Shaping an antibody interface against a Roadblock/LAMTOR2 domain protein

The target, a Roadblock/LAMTOR2 domain-containing protein from a Nitrospirota bacterium: MDVEKLKDIFLDIKNSVNGIKEVLVITEDGFPVVSTLEAGDEEVRYTAGGAILCNAGQRGVTELNLGEIEAVVTIGTEGYFVLAPVASEMYMMIIASSNVALGMVLMKLRKAVPVVRDEFRGRLERR

The starting antibody Fv: VH: QVQLVESGGGLVQPGGSLRLSCAASGFTFSYYHMSWVRQAPGKGLEWVSAIHPTSTDIYYADSVKGRFTISRDNSKNTLYLQMNSLRAEDTAVYYCARIQFDSEVLSLSFVWGQGTLVTVSS VL: QSALTQPASVSGSPGQSITISCTGTSSDIGSLFGVSWYQQHPGKAPKLMIYGDSNRASGVSNRFSGSKSGNTASLTISGLQAGDEADYYCSSYVPRTGSHVFGTGTKVEIK

Folding the sequences together gives this model.
Amino acid sequence: MDVEKLKDIFLDIKNSVNGIKEVLVITEDGFPVVSTLEAGDEEVRYTAGGAILCNAGQRGVTELNLGEIEAVVTIGTEGYFVLAPVASEMYMMIIASSNVALGMVLMKLRKAVPVVRDEFRGRLERR
Amino acid sequence: QVQLVESGGGLVQPGGSLRLSCAASGFTFSYYHMSWVRQAPGKGLEWVSAIHPTSTDIYYADSVKGRFTISRDNSKNTLYLQMNSLRAEDTAVYYCARIQFDSEVLSLSFVWGQGTLVTVSS
Amino acid sequence: QSALTQPASVSGSPGQSITISCTGTSSDIGSLFGVSWYQQHPGKAPKLMIYGDSNRASGVSNRFSGSKSGNTASLTISGLQAGDEADYYCSSYVPRTGSHVFGTGTKVEIK
Repeated sequence: MDVEKLKDIFLDIKNSVNGIKEVLVITEDGFPVVSTLEAGDEEVRYTAGGAILCNAGQRGVTELNLGEIEAVVTIGTEGYFVLAPVASEMYMMIIASSNVALGMVLMKLRKAVPVVRDEFRGRLERR
Repeated sequence: QVQLVESGGGLVQPGGSLRLSCAASGFTFSYYHMSWVRQAPGKGLEWVSAIHPTSTDIYYADSVKGRFTISRDNSKNTLYLQMNSLRAEDTAVYYCARIQFDSEVLSLSFVWGQGTLVTVSS
Repeated sequence: QSALTQPASVSGSPGQSITISCTGTSSDIGSLFGVSWYQQHPGKAPKLMIYGDSNRASGVSNRFSGSKSGNTASLTISGLQAGDEADYYCSSYVPRTGSHVFGTGTKVEIK
């Protein structure tokens, strides 16, 4: 199942950088498709508002003539999260503590997004 | 033993308002997306609205957008549907539903209440 | 958001098999998300029978099976029994809009 392959990839990302807290893919309306979280019911707490942030970011990128959106970064006092579209209806999310360099997380994201996109495209073609 | 008990249905004139409530028990309400689904007499099921556990993401069917407002109070384990500007075509049994998500098979399904009847008649 | 298309009715004799179709688009049935099927007896709330295209809900007889090919899902009832007389609805999530859609419903009759 493609979900297990993605989960293994996400666990590798989480374990490769000390301070990456969780890695997920969420739907437009906040369903956690794949996650590194151990408890499924807790996943919904991590999924609020992601599509709204990405849609606002895309408008900003378009208005400023910056090309296509790659990621949205939200920085809090105790950490940050990064969102990137991986399909028209799905977003990859990485949550990190504040002591992890943002450039490291963005590099992990840029490497992973094409792989995640290919997995979802392959799943649709095989159905 | 998941229980969803709807209330607040009744007879109302076109243009009127009603507020439906759904009391939830037997599960941790704050963990689940919730939904309203309606069924006009002798007709099929029609999805109406859904709401994220934190109320941050809210969705409506086009037929009710701008007239209906879904909300939830997690401290009271209660889902609400405020219905304004009611029309005859809103006459239906309204079901409260919990959305069940299974990530292994990528499935969204409904766990249903018993329904409350709303009749909009002039 | 057009309803998914189902036949208005399907009939069969006791002990036979019947199949109910549910047709939509690549935006719903053809998405990554699985189709659900509900049984509804008169005056009752719907009951989940199948989820994720082909998985039986807890307590549902193995006489019920589901499948999907392209933009069409199917529910098959084998060993048809009197208690299977009901309305059956398919349902799909619509990822693009965060919405849900139901089929038009199929009445199963035993003759």

The site includes a target loop carrying Asp29, Gly30 and Phe31, helical surface around Asp41, Val44 and Ala48, and a nonpolar patch of Met90, Phe120 and Leu124 beside Arg123 and Arg127. Antibody residues are always marked VH or VL, and unmarked residues belong to the target. Numbering runs sequentially along each chain.

Every structure here, and every gain, loss or lack of change, is a computational estimate rather than a measurement. Each trial edits the reference, meaning the best design so far.

What happens when VL Gly34 to Glu adds a negative charge to CDR-L1?

Prediction: The edit is tolerated, scoring about level with the reference, and is not kept. The glycine only grazes Arg127, whereas the glutamate forms salt bridges with Arg123 and Arg127. The cost of stripping water from these charges may cancel their attraction.

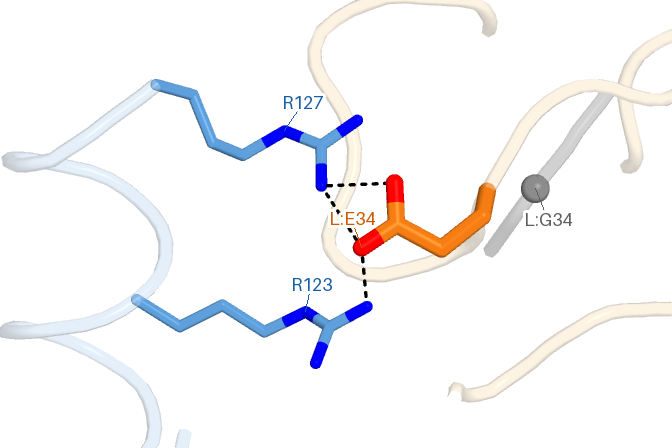
VL Gly34 to Glu beside Arg123 and Arg127, with the old residue gray, the new one orange and the target's residues blue. Each close-up shows one of several predicted models, with close polar atoms joined by dashes; the description keeps to bonds found in a majority of the models.

How does CDR-H3 respond to VH Ile99 to Met, VH Ser103 to Tyr and VH Glu104 to Phe together?

Prediction: The modelled interface deteriorates sharply. In the reference, VH Ile99 rests against Phe31, VH Ser103 skims Val3, Pro32 and Val33, and VH Glu104 lies near the similarly charged Glu4. The variant cannot be placed reliably, so its contacts are unknown and no single edit can be blamed.

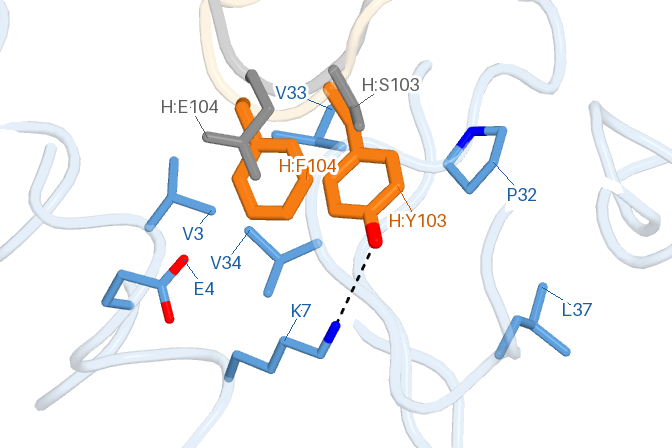
VH Ser103 to Tyr and VH Glu104 to Phe, with Val3, Glu4, Pro32 and Val33.

What follows from VL Phe33 to Met in CDR-L1?

Prediction: This is expected to reduce affinity greatly. The phenylalanine lies against Thr27 and Met90, while the methionine variant has no dependable binding arrangement. Both side chains are nonpolar, so the ring's flat, rigid shape may be what matters.

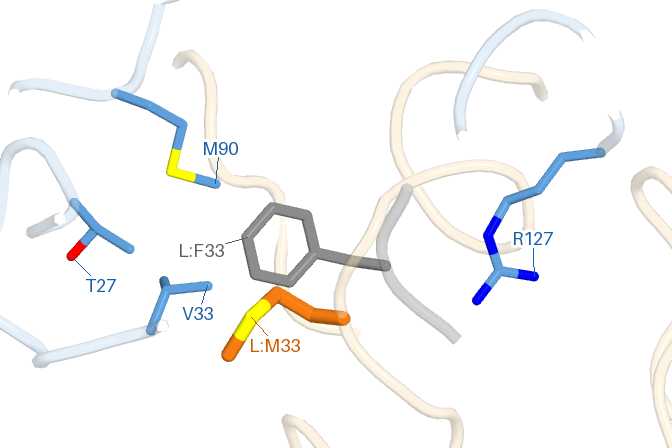
VL Phe33 to Met, with Thr27, Val33, Met90 and Arg127.

What does VH Leu108 to Tyr do in CDR-H3?

Prediction: The modelled interaction gets much stronger, and this design becomes the reference. Leucine contacts only Phe31. Tyrosine keeps that contact, leans on Asp29 and hydrogen bonds to Thr27 and Asp29. A ring tipped with a hydroxyl seems well suited to this junction of aromatic and polar surface. Elsewhere, VH His33 and VH His52 gain contacts with Gly30, although VL Asp53 loses its salt bridge to Arg127.

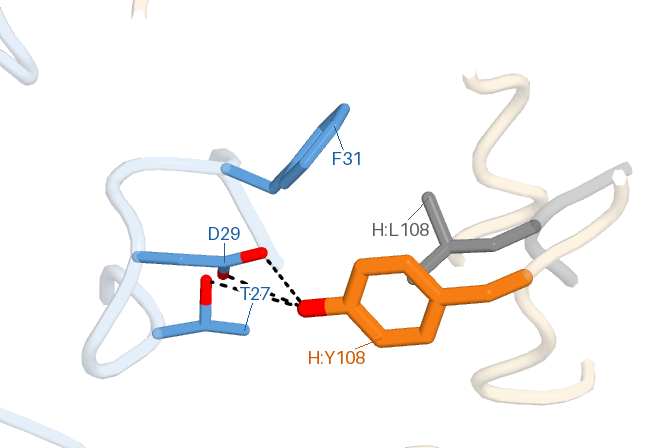
VH Leu108 to Tyr, with Thr27, Asp29 and Phe31.

How does the same exchange fare in CDR-L1, as VL Leu32 to Tyr?

Prediction: It scores below the reference. Tyrosine retains the leucine's contacts with Phe120, Arg123 and Leu124, reaches Ala87 and adds a backbone hydrogen bond to Arg123. However, hydrogen bonds from VH His33 to Gly30 and from the VH Glu104 backbone to Arg123 disappear. Accommodating the ring may shift the rest of the interface.

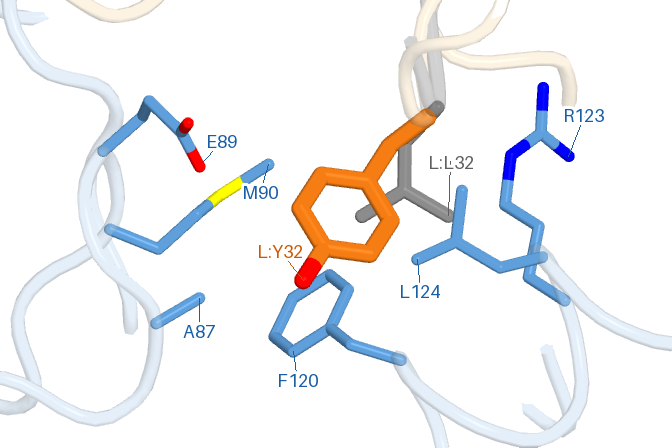
VL Leu32 to Tyr, with Ala87, Phe120, Arg123 and Leu124.

What is the effect of VH Tyr108 to Ile?

Prediction: The edit is predicted to be severely damaging. Isoleucine still meets Phe31 but cannot hydrogen bond to Thr27 or Asp29, and several other contacts revert to their starting pattern. With both leucine and isoleucine far behind tyrosine, nonpolar packing alone appears to fill only part of this position's role.

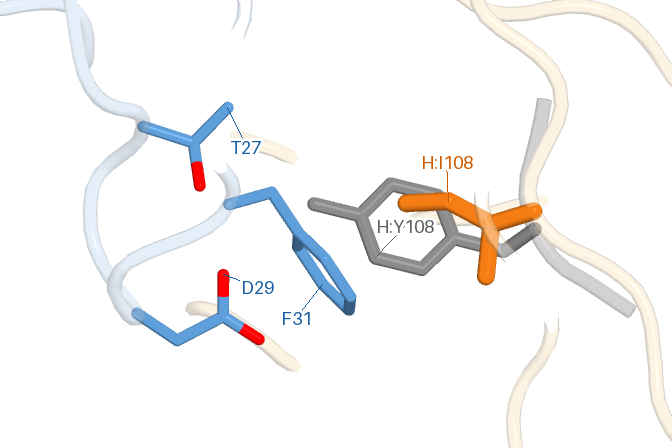
VH Tyr108 to Ile, with Thr27, Asp29 and Phe31.

What comes of combining VH Ser103 to Asp, VL Ile29 to Val and VL Leu32 to Pro?

Prediction: The combination scores far below the reference. Beforehand, VH Ser103 touches Val33, VL Ile29 brushes Arg127, and VL Leu32 covers Phe120, Arg123 and Leu124. Afterwards, no trustworthy complex emerges. Proline could distort CDR-L1, or aspartate could sit poorly against nonpolar Val33, but the trial cannot separate the edits.

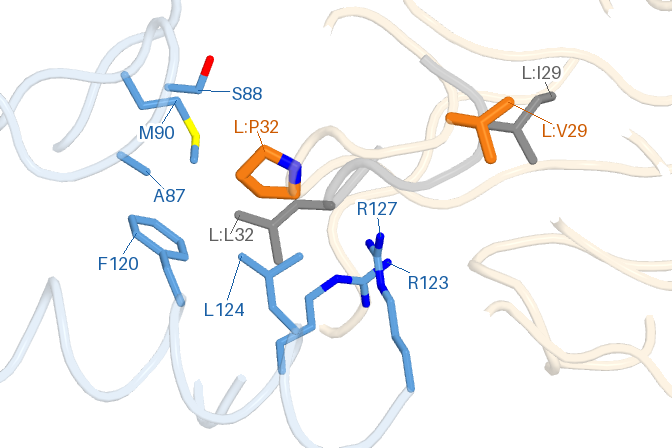
VL Leu32 to Pro and VL Ile29 to Val, with Phe120, Arg123, Leu124 and Arg127.

How does VH Thr54 to Glu in CDR-H2 affect the design?

Prediction: The modelled interaction gets much weaker. Threonine sits against Ala48 on a target helix, and with glutamate the antibody's placement becomes uncertain. A longer, charged side chain probably fits badly against this small nonpolar residue.

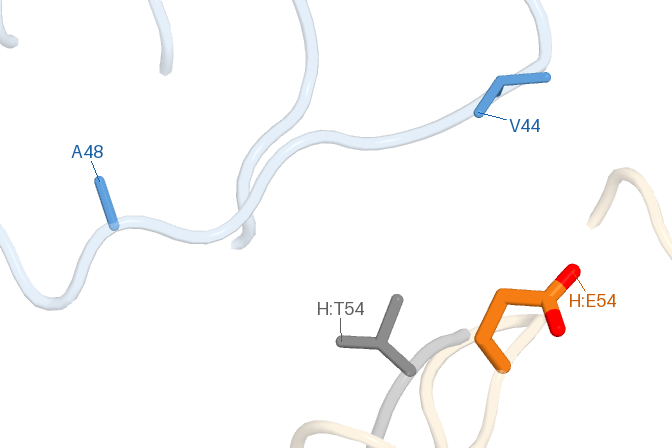
VH Thr54 to Glu, with Val44 and Ala48.

What about VH His52 to Phe in the same loop?

Prediction: A large reduction in affinity is expected. Histidine nestles among Gly30, Val44 and Ala48 while hydrogen bonding to Thr47. Phenylalanine lacks the ring nitrogens needed for that bond. This is a plausible cause, though the variant's structure is too uncertain to confirm it.

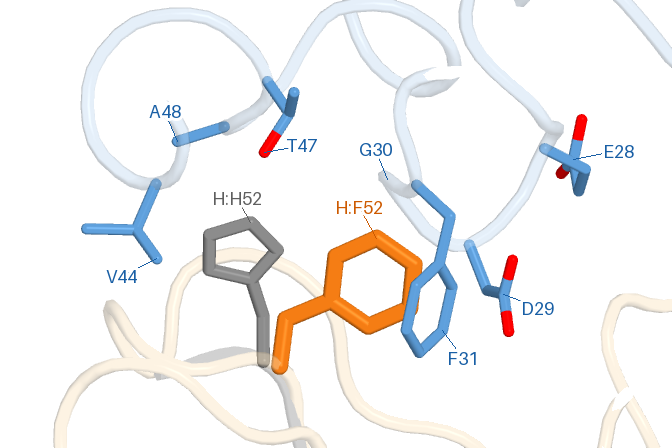
VH His52 to Phe, laid onto the earlier design's pose, with Gly30, Val44, Thr47 and Ala48.

What changes with VH Tyr31 to Arg in CDR-H1?

Prediction: The edit is predicted to be advantageous and joins the reference. Tyrosine simply rests against Asp41, whereas arginine forms a salt bridge with it. Matching the target's negative charge likely outweighs the loss of a hydrogen bond between the VL Gly30 backbone and Arg127.

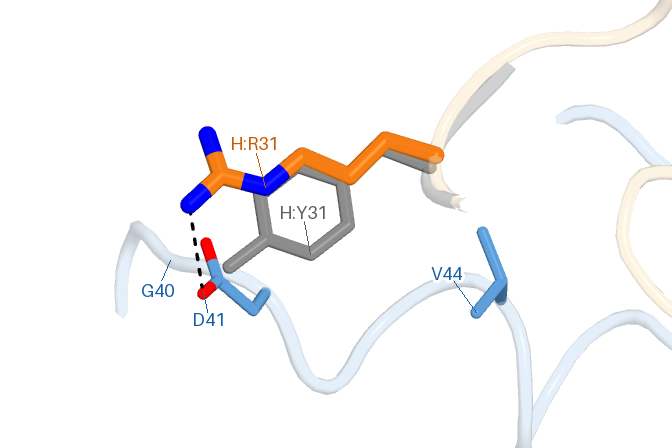
VH Tyr31 to Arg, with Gly40, Asp41 and Val44.

Where do VH Asp57 to Leu, VH Phe101 to Leu and VL Leu32 to Ile lead when made together?

Prediction: The modelled interface improves, and all three edits are carried forward. In CDR-H2, VH Leu57 gives up the aspartate's hydrogen bond to the Gly49 backbone but offers Ile52 a nonpolar partner. In CDR-H3, VH Leu101 keeps Phe31 and lets go of Val33. VL Ile32 stays on Phe120, trades packing against Arg123 and Leu124 for Met90, and hydrogen bonds through its backbone to Arg123 and Arg127. Better matched nonpolar surfaces may explain the gain, but contacts also shift elsewhere, and no edit can be credited alone.

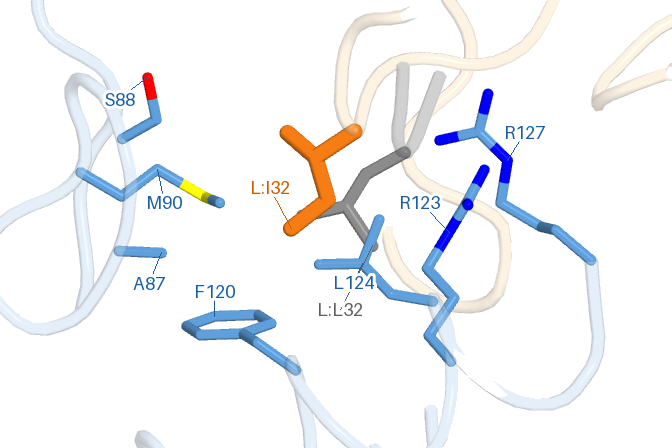
VL Leu32 to Ile, with Met90, Phe120, Arg123 and Arg127.

How does CDR-H1 respond to VH His33 to Phe?

Prediction: The design scores far below the reference. Phenylalanine preserves the packing against Gly30 and Phe31 but loses the histidine's hydrogen bond to the Gly30 backbone. VH Thr54 also leaves Ala48, and the VL Ile29 backbone loses its bond to Arg127. Both local and distant losses could contribute.

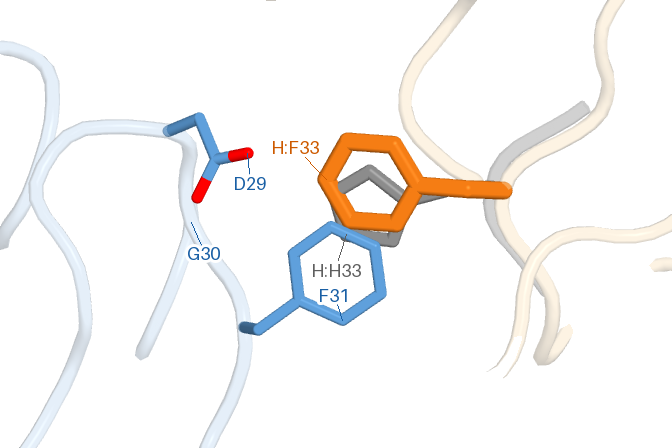
VH His33 to Phe, with Asp29, Gly30 and Phe31.

What if VH His33 to Phe comes with VH Tyr32 to Ser and VL Asp28 to Asn?

Prediction: The set is tolerated, scoring about the same as the reference, which stays in place. The same hydrogen bonds to Gly30 and Arg127 are lost, so neither seems indispensable, while VH Thr54 now keeps its contact with Ala48. Neither additional position touches the target steadily before or after editing, and the contacts do not clearly explain the recovery.

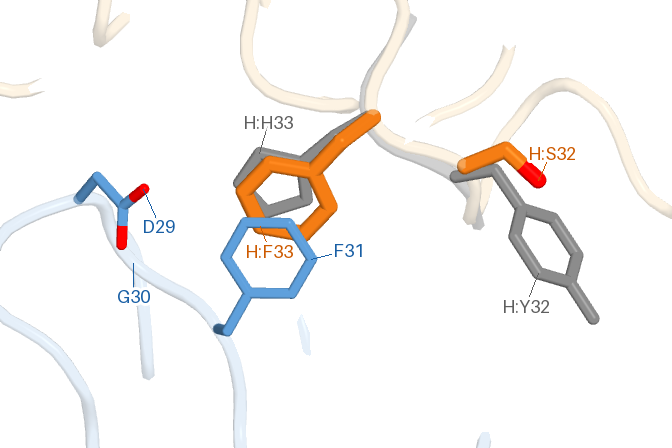
VH His33 to Phe and VH Tyr32 to Ser, with Asp29, Gly30 and Phe31.

What results from VH Tyr59 to Leu in CDR-H2?

Prediction: The modelled interaction gets weaker. Tyrosine lies against Asp29, which leucine hardly reaches. VH Leu57 picks up contact with Asp29, but VH Tyr108 loses its hydrogen bond there and VL Ile32 parts from Met90. The ring may help hold the target loop in position for other contacts.

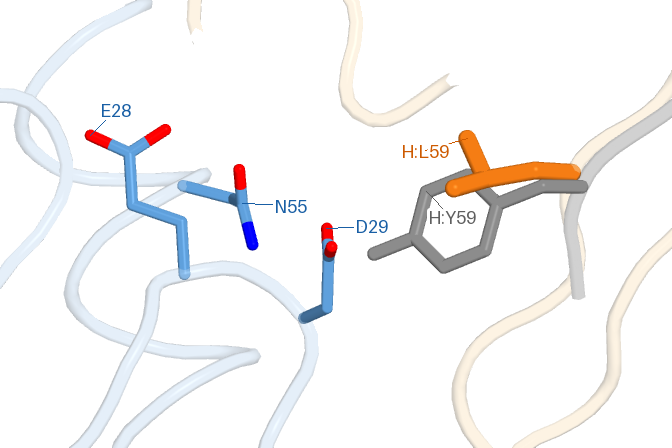
VH Tyr59 to Leu, with Glu28, Asp29 and Asn55.

The best design overall carries VH Tyr31 to Arg, VH Asp57 to Leu, VH Phe101 to Leu, VH Leu108 to Tyr and VL Leu32 to Ile. It scores far above the start, and its interface is predicted with confidence.

Its sequence: VH: QVQLVESGGGLVQPGGSLRLSCAASGFTFSRYHMSWVRQAPGKGLEWVSAIHPTSTLIYYADSVKGRFTISRDNSKNTLYLQMNSLRAEDTAVYYCARIQLDSEVLSYSFVWGQGTLVTVSS VL: QSALTQPASVSGSPGQSITISCTGTSSDIGSIFGVSWYQQHPGKAPKLMIYGDSNRASGVSNRFSGSKSGNTASLTISGLQAGDEADYYCSSYVPRTGSHVFGTGTKVEIK

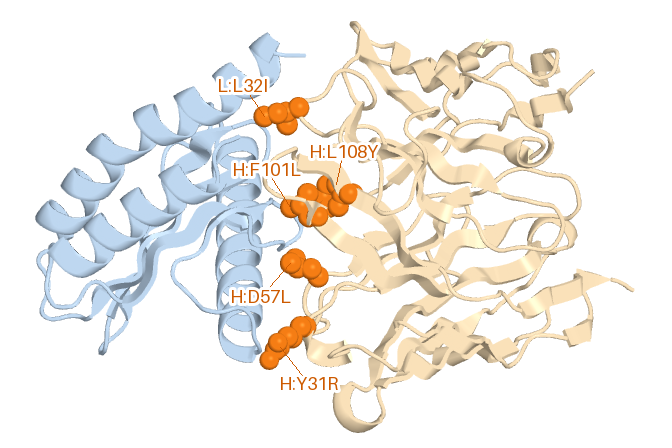
The whole final complex, with the target pale blue, the antibody pale orange and side chains that differ from the start as orange spheres.

The predictions favor a binder that surrounds the target's Asp29 to Phe31 loop with both packing and hydrogen bonds. The clearest preference is for VH Tyr108, whose ring meets Phe31 while its hydroxyl can bond to Asp29. Alongside it, they favor aromatic VH Tyr59 on Asp29 and the polar rings of VH His52 and VH His33 near Gly30, although the need for VH His33 depends on the rest of the sequence.

Around that core, they favor compact VH Thr54 against Ala48 and, as a group, aliphatic VH Leu57, VH Leu101 and VL Ile32 on nonpolar surfaces. Positive VH Arg31 is preferred near Asp41, though the final model shows it touching Gly40 without the salt bridge. The predictions discourage swapping the rings of VH Tyr108, VH Tyr59 or VL Phe33 for nonaromatic side chains, putting glutamate at VH position 54, or putting tyrosine at VL position 32. Extra salt bridges to Arg123 and Arg127 bring no clear predicted benefit.